Tuning a nanobody against RraB

The target is the ribonuclease E inhibitor RraB from Kribbella, or possibly one domain of it. The site combines a helical face, neighboring strands and the C-terminal tail.

Target sequence: MTVEDVVAAQLEMTDGTWGALRGEGVVEGSLLRLDFTFLGGEEGAAEELKRALSGEVAVVQVSAHQTGVFRKRRVWLVTGTTEPRPVSLPALREWVERLVRLGDQYGMEFDGWGAEVPST

Starting nanobody: QVQLVESGGGLVQAGGSLRLSCAASGSKFKTYVTGWYRQAPGKQREVVATSAGDDELDYADSVKGRFTISRDNDKNTVDLQMNNLKPEDTADYYCRADVSGENFAWLWYWGQGTQVTVSS

The two are predicted to dock like this:
């Protein structure tokens, strides 16, 4: 699977997520904190990606998890949350594509993103 | 829209018990990953217990054997039974619901919280 295939899949997911957020009352310009997750097999790669992200997000951390059918694989996660930022579909698509490509540069797979739905 | 309303907090003596309840509005409660989190003054909010759609339950080490999470898909509730309470369990307790779909990322909702105070 190429990085371009991952970008296309994540952008399609992002389009759907924007639709769900709009259904909850989010509009262009709404401020949201965005969560993200990367996966990889190497602790060193995860630590380098964390360093690359530390200056542009509110929180980022590295953790280890066992995964797979029998939990036999060690997986390293880079997870974090942005500062509140204005959202729009174009801005989210640009942000997601950048994260997918950044992960690829460091040998880490962008696993997805999420957000807290604002209370009304 | 999903709204979460916690109840059942209060003042209780060490060694006592308390039952928290979270009522969810929304039509797809059965598919949510639900959980209880807590935040003591000056500390980060931490996970206490989670319940995924089926019977997948997970607990923080500090509460295993003392707390039990349960859900009722007919009443759209998730409860936390807290036994053998200790002063260190004093915190604001928050209900959380995580929602995802095949064509969108994950979104989550918080309740407003309920205060638990355990006196010695």

Numbering is sequential along each chain and follows no antibody scheme. All structures and binding changes here are computed predictions, not laboratory observations.

At the start, the nanobody's third binding loop, CDR3, supplies most of the interface. Its backbone pairs with target Ala115 and Val117, while its side chains reach target Thr17, Leu21 and Glu24 on the helix.

1. Q: What does glutamate in place of Asn103 do in CDR3? A: Predicted binding is essentially unchanged. Both side chains only graze target Met13, Gly16 and Thr17, so the added charge probably has little to act on. Binder Trp106 picks up a contact with target Gly112, but the starting design remains the running best.

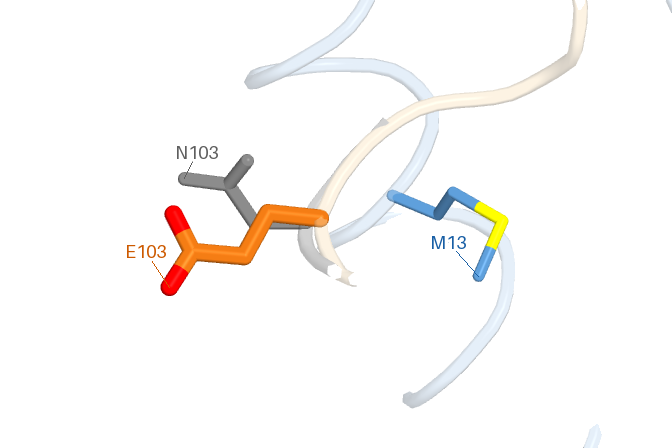
Glutamate (orange) in place of binder Asn103 (gray), with target Met13 in blue. Dashes in these pictures mark polar contacts in a single prediction; the discussion ignores those that don't recur across predictions.

2. Q: What about glycine in place of Phe104, tyrosine in place of Ala105 and proline in place of Trp108? A: The predicted effect is strongly negative, and the set is dropped. The variant cannot be placed reliably on the target. Proline lacks the amide hydrogen for backbone pairing like Trp108's with target Ala115 and Val117, and tyrosine may crowd target Thr17, but no single cause is isolated.

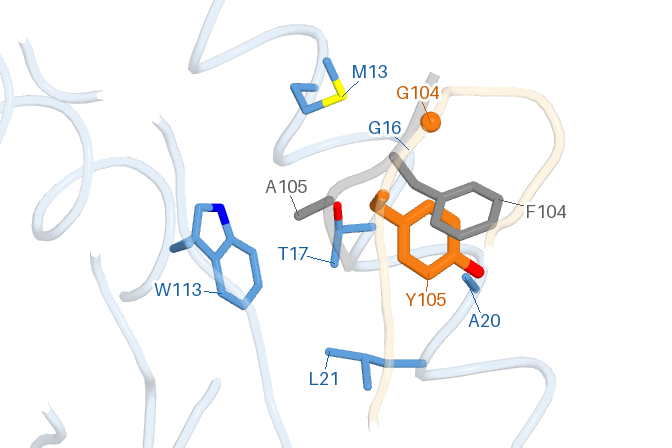
Tyrosine in place of Ala105 and glycine in place of Phe104, overlaid on the earlier pose near target Thr17 and Trp113.

3. Q: How does serine in place of Phe104 fare? A: The predicted effect is neutral, and the running best stands. Serine rests against target Thr17 as phenylalanine does, suggesting that the ring is dispensable, although binder Trp110 loses touch with target Glu116.

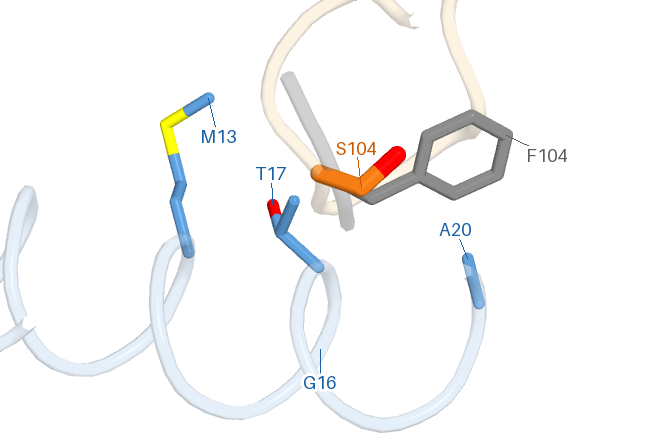
Serine in place of Phe104, beside target Met13, Gly16, Thr17 and Ala20.

4. Q: What happens with glycine in place of Leu107? A: It is predicted to diminish binding, so leucine stays. Leucine lies against target Leu21, Ala115 and Val117, a nonpolar patch between helix and strand. Glycine yields no dependable pose, plausibly because it uncovers that patch and loosens the loop.

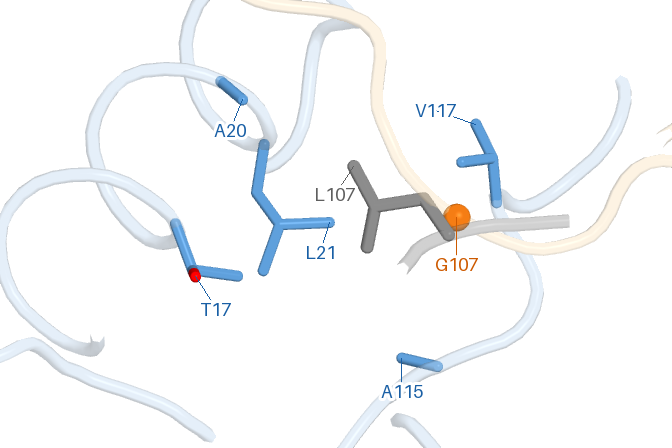
Glycine in place of Leu107, overlaid on the earlier pose near target Leu21, Ala115 and Val117.

5. Q: What follows from lysine in place of Ala105, phenylalanine in place of Leu107 and leucine in place of Tyr109? A: Together they are predicted to destabilize the complex severely, and none is kept. The new pose is uncertain. Two side chains grow, and the hydroxyl that Tyr109 offers target Glu24 disappears; any of these could contribute.

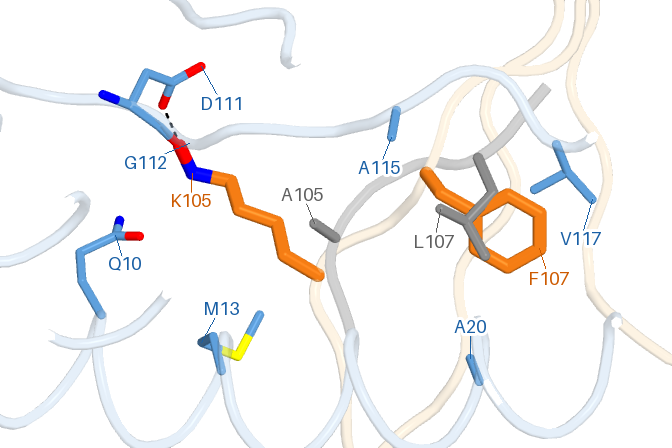
Phenylalanine in place of Leu107 and lysine in place of Ala105, with target Met13, Ala20 and Val117.

6. Q: And tryptophan in place of Leu107, alone? A: Predicted binding diminishes sharply, and leucine again stays. No trustworthy pose emerges. Tryptophan is hydrophobic too, but its rigid double ring may be too large for the space beside target Leu21 and Val117.

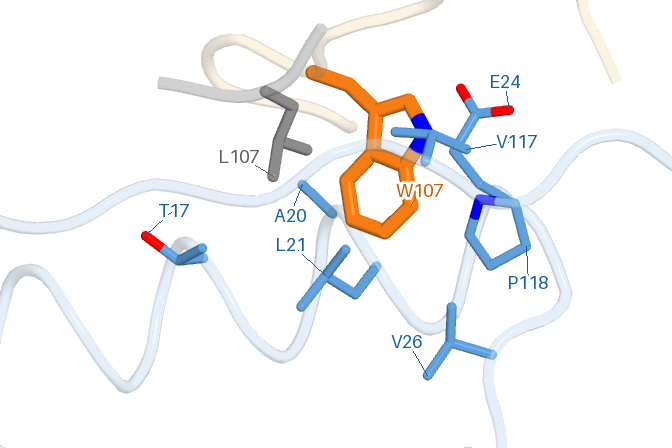
Tryptophan in place of Leu107, overlaid on the earlier pose near target Ala20, Leu21 and Val117.

7. Q: What does asparagine in place of Ala105 do? A: It is predicted to boost binding greatly, and this variant becomes the running best. Asparagine keeps alanine's backbone hydrogen bond to target Thr17 and its contact with target Trp113, then adds a side-chain hydrogen bond to that threonine. A compact amide seems well matched to the hydroxyl there. Nearby, binder Trp106 gains contact with target Gly112, and binder Leu107 with target Ala20.

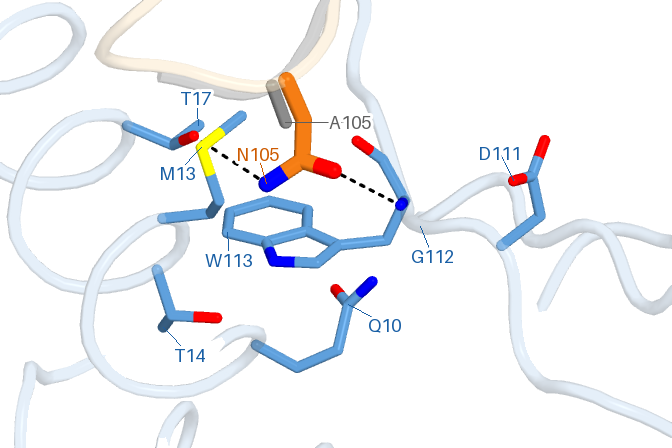
Asparagine in place of Ala105, with target Met13, Thr17 and Trp113.

8. Q: What about glutamine in place of Glu102, serine in place of Phe104 and tyrosine in place of Trp108? A: The predicted effect is positive, and all three carry forward. Tyrosine preserves the backbone pairing and hydrogen bonds to target Asp35, which tryptophan only leans against. Gln102 has no lasting contact, and Ser104 merely brushes the target. Binder Gln1 gains hydrogen bonds to the target backbone, while binder Asn105 and Leu107 shed some contacts. Giving the aspartate a hydroxyl partner may explain the gain, but that substitution is not tested alone.

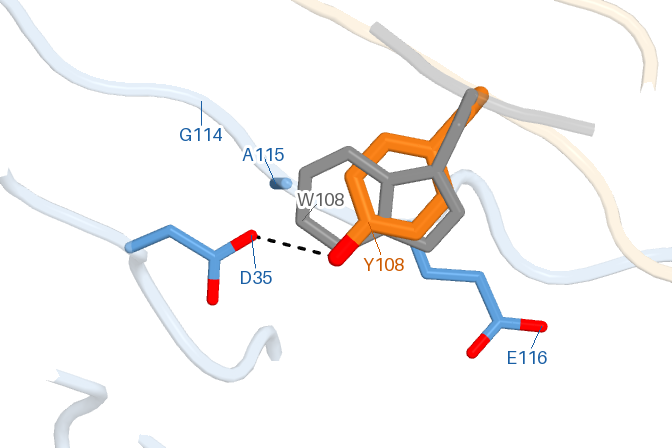
Tyrosine in place of Trp108, with target Asp35, Gly114, Ala115 and Glu116.

9. Q: How does isoleucine in place of Asn105 fare? A: It is predicted to destabilize the complex greatly and is discarded. In the running best, asparagine hydrogen bonds to target Thr17 and the backbone of target Trp113. Isoleucine still touches the threonine but can form neither bond, which suggests that filling the space is not enough.

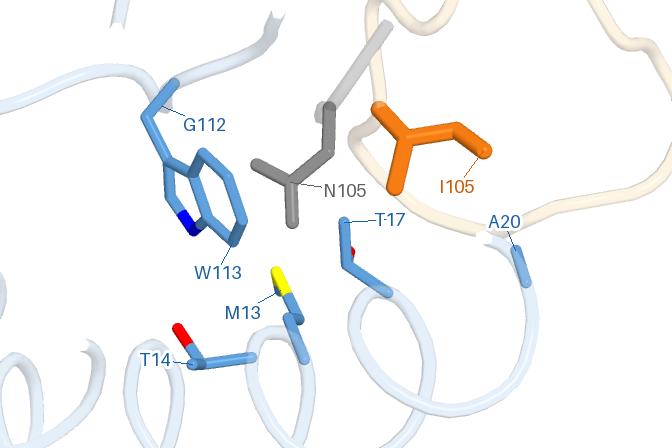
Isoleucine in place of Asn105, with target Thr14, Thr17 and Trp113.

10. Q: What happens with tryptophan in place of Tyr109? A: The predicted effect is negative, so tyrosine remains. Either ring lies against target Glu24 and Val117, but only tyrosine hydrogen bonds to the glutamate. Losing that bond, along with several made by binder Gln1, probably accounts for the decline.

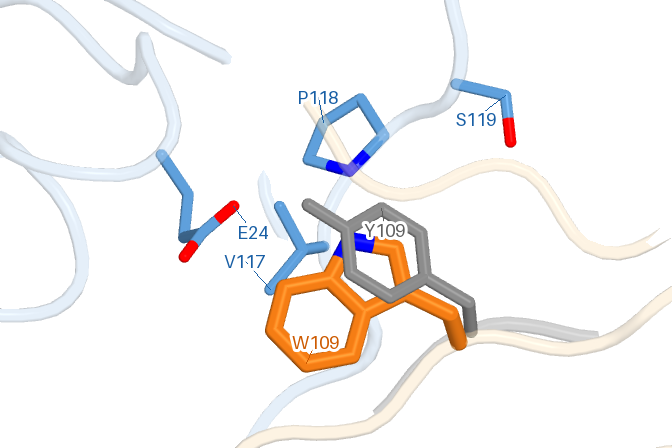
Tryptophan in place of Tyr109, with target Glu24, Val117 and Pro118.

11. Q: What comes of asparagine in place of Tyr32 in CDR1, with phenylalanine in place of Asn103 and valine in place of Tyr109? A: The combination is predicted to diminish binding and is set aside. Both tyrosines' hydrogen bonds to target Glu24 vanish, while binder position 103 has no steady contact before or after. Binder Val2 gains contacts with the glutamate as binder Gln1 loses them, apparently without making up the difference.

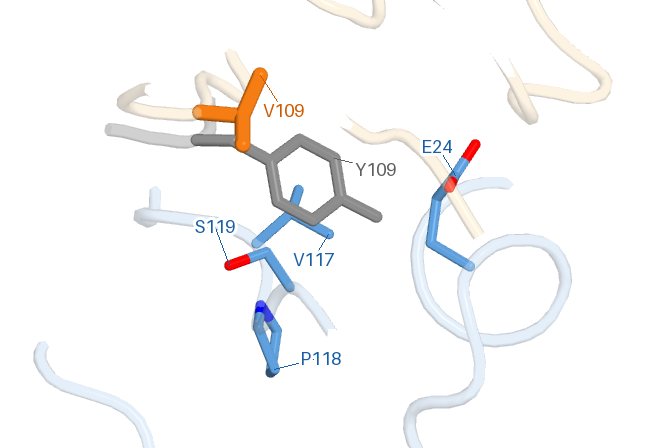
Valine in place of Tyr109, with target Glu24, Val117 and Ser119.

12. Q: What does glycine in place of Leu107 do in the current running best? A: The predicted effect is strongly negative, and leucine is retained. Leucine now sits against target Thr17, Ala20 and Leu21. Glycine holds none of these contacts and the nanobody adopts a different pose, suggesting that leucine anchors the loop on the helix.

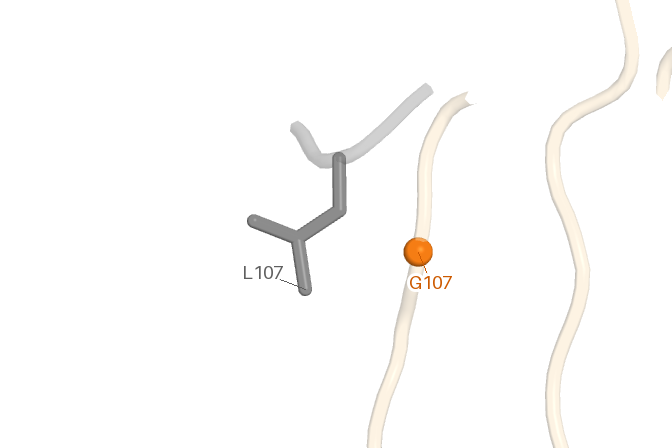
Glycine in place of Leu107, with the earlier binder overlaid on the new pose and no target residue near enough to draw.

13. Q: How about glutamate in place of Asn105? A: Binding is predicted to diminish steeply, so asparagine stays. Glutamate keeps a hydrogen bond to target Thr17 but loses both the packing and the bond with target Trp113. Asparagine's amide can donate as well as accept hydrogen bonds, whereas a carboxylate only accepts. That difference, or the added length and charge, may break the bridge between helix and strand.

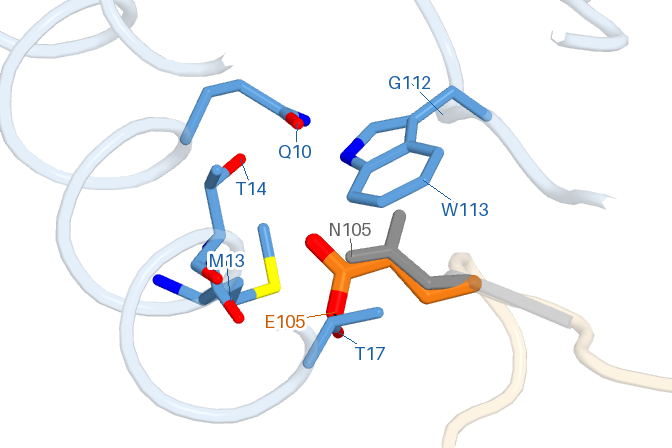
Glutamate in place of Asn105, with target Thr17, Gly112 and Trp113.

14. Q: What does serine in place of Trp106 do? A: It is predicted to stabilize the complex and joins the running best. Tryptophan spreads over target Asp35, Phe36 and Gly112 through Gly114. Serine gives up that packing but keeps the backbone pairing with target Trp113 and Ala115. Meanwhile, binder Tyr32 settles against target Glu24, and binder Gln102 hydrogen bonds to target Thr17. The local contacts do not explain the gain; perhaps a smaller residue lets the loop seat better.

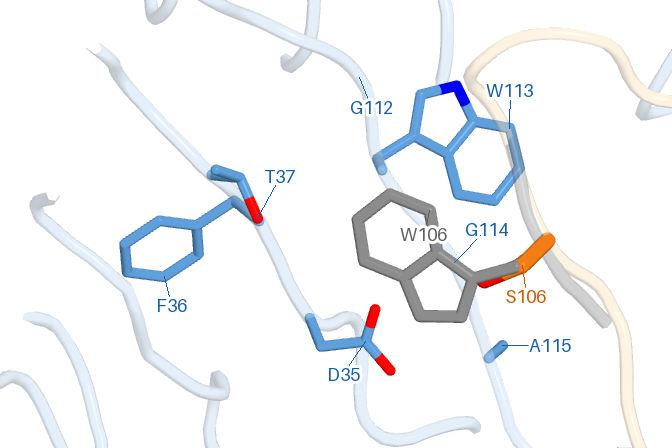
Serine in place of Trp106, with target Asp35, Phe36, Trp113 and Ala115.

15. Q: And serine in place of Leu107? A: A large destabilization is predicted, leaving the running best as it is. Of leucine's partners, target Thr17, Ala20 and Leu21, serine keeps only the last. The pose shifts, and new contacts, including binder Gln44 against target Gln61, do not compensate. A small polar group seems poorly suited to this mostly nonpolar patch.

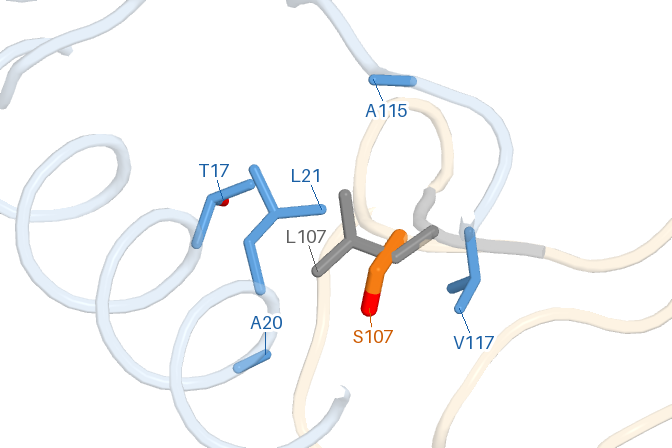
Serine in place of Leu107, with target Thr17, Ala20 and Leu21.

16. Q: What follows from aspartate in place of Tyr32, alanine in place of Val99 in CDR3 and glutamine in place of Tyr109? A: The predicted effect is heavily negative, and all three are rejected. Each original residue contacts target Glu24, the tyrosines with hydrogen bonds, and no replacement does. Aspartate may also repel the glutamate, although the individual costs cannot be separated.

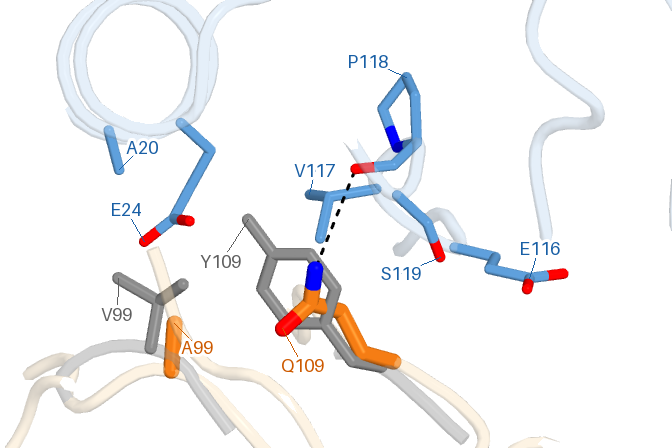
Glutamine in place of Tyr109 and alanine in place of Val99, with target Glu24 and Val117.

17. Q: What happens with isoleucine in place of Lys28 in CDR1? A: It is predicted to diminish binding, so lysine is kept. Lysine forms a salt bridge with target Glu24 and a hydrogen bond to the backbone of target Gly23. Isoleucine makes no lasting contact, suggesting that a positive charge suits this acidic end of the helix.

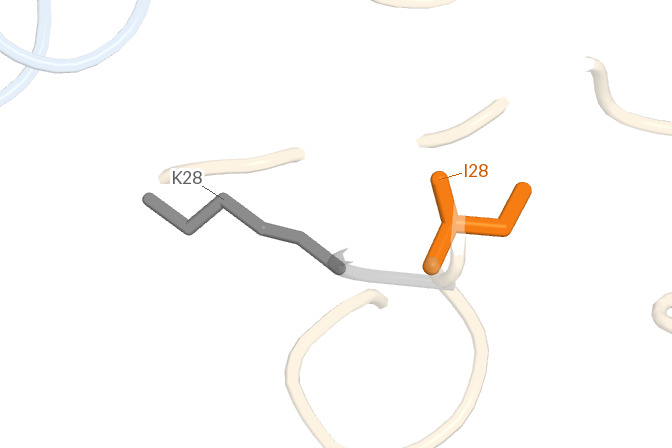
Isoleucine in place of Lys28, with the earlier binder overlaid on the new pose and no target residue near enough to draw.

The overall best is the design from trial 14, carrying Gln102, Ser104, Asn105, Ser106 and Tyr108. It is predicted to bind far better than the start, and its interface is modelled with confidence.

Final nanobody: QVQLVESGGGLVQAGGSLRLSCAASGSKFKTYVTGWYRQAPGKQREVVATSAGDDELDYADSVKGRFTISRDNDKNTVDLQMNNLKPEDTADYYCRADVSGQNSNSLYYWGQGTQVTVSS

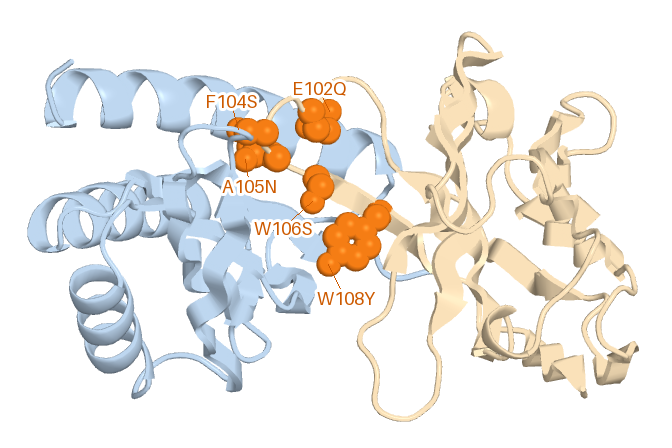
The final complex, with the target pale blue, the binder pale orange and the substituted side chains as orange spheres.

What does this target want from a binder? The predictions favor a CDR3 that pairs with the target strand while gripping the helix. Binder positions 106 and 108 supply backbone hydrogen bonds to target Trp113, Ala115 and Val117. Serine is preferred to tryptophan at 106, and tyrosine at 108 offers target Asp35 a hydroxyl, though its separate benefit is untested. Binder position 105 favors asparagine, linking target Thr17 and Trp113, and position 107 favors leucine, a medium-sized hydrophobic side chain against target Ala20 and Leu21.

Around target Glu24, the predictions favor hydrogen bond donors and positive charge, provided by binder Tyr32, Tyr109 and Lys28, with Gln1 and Val99 alongside. Binder positions 103 and 104 appear more forgiving. The changes predicted to be worth avoiding are isoleucine or glutamate at 105, a tiny or very bulky residue at 107, removal of the glutamate's polar partners and, probably, proline in the stretch that pairs with the strand.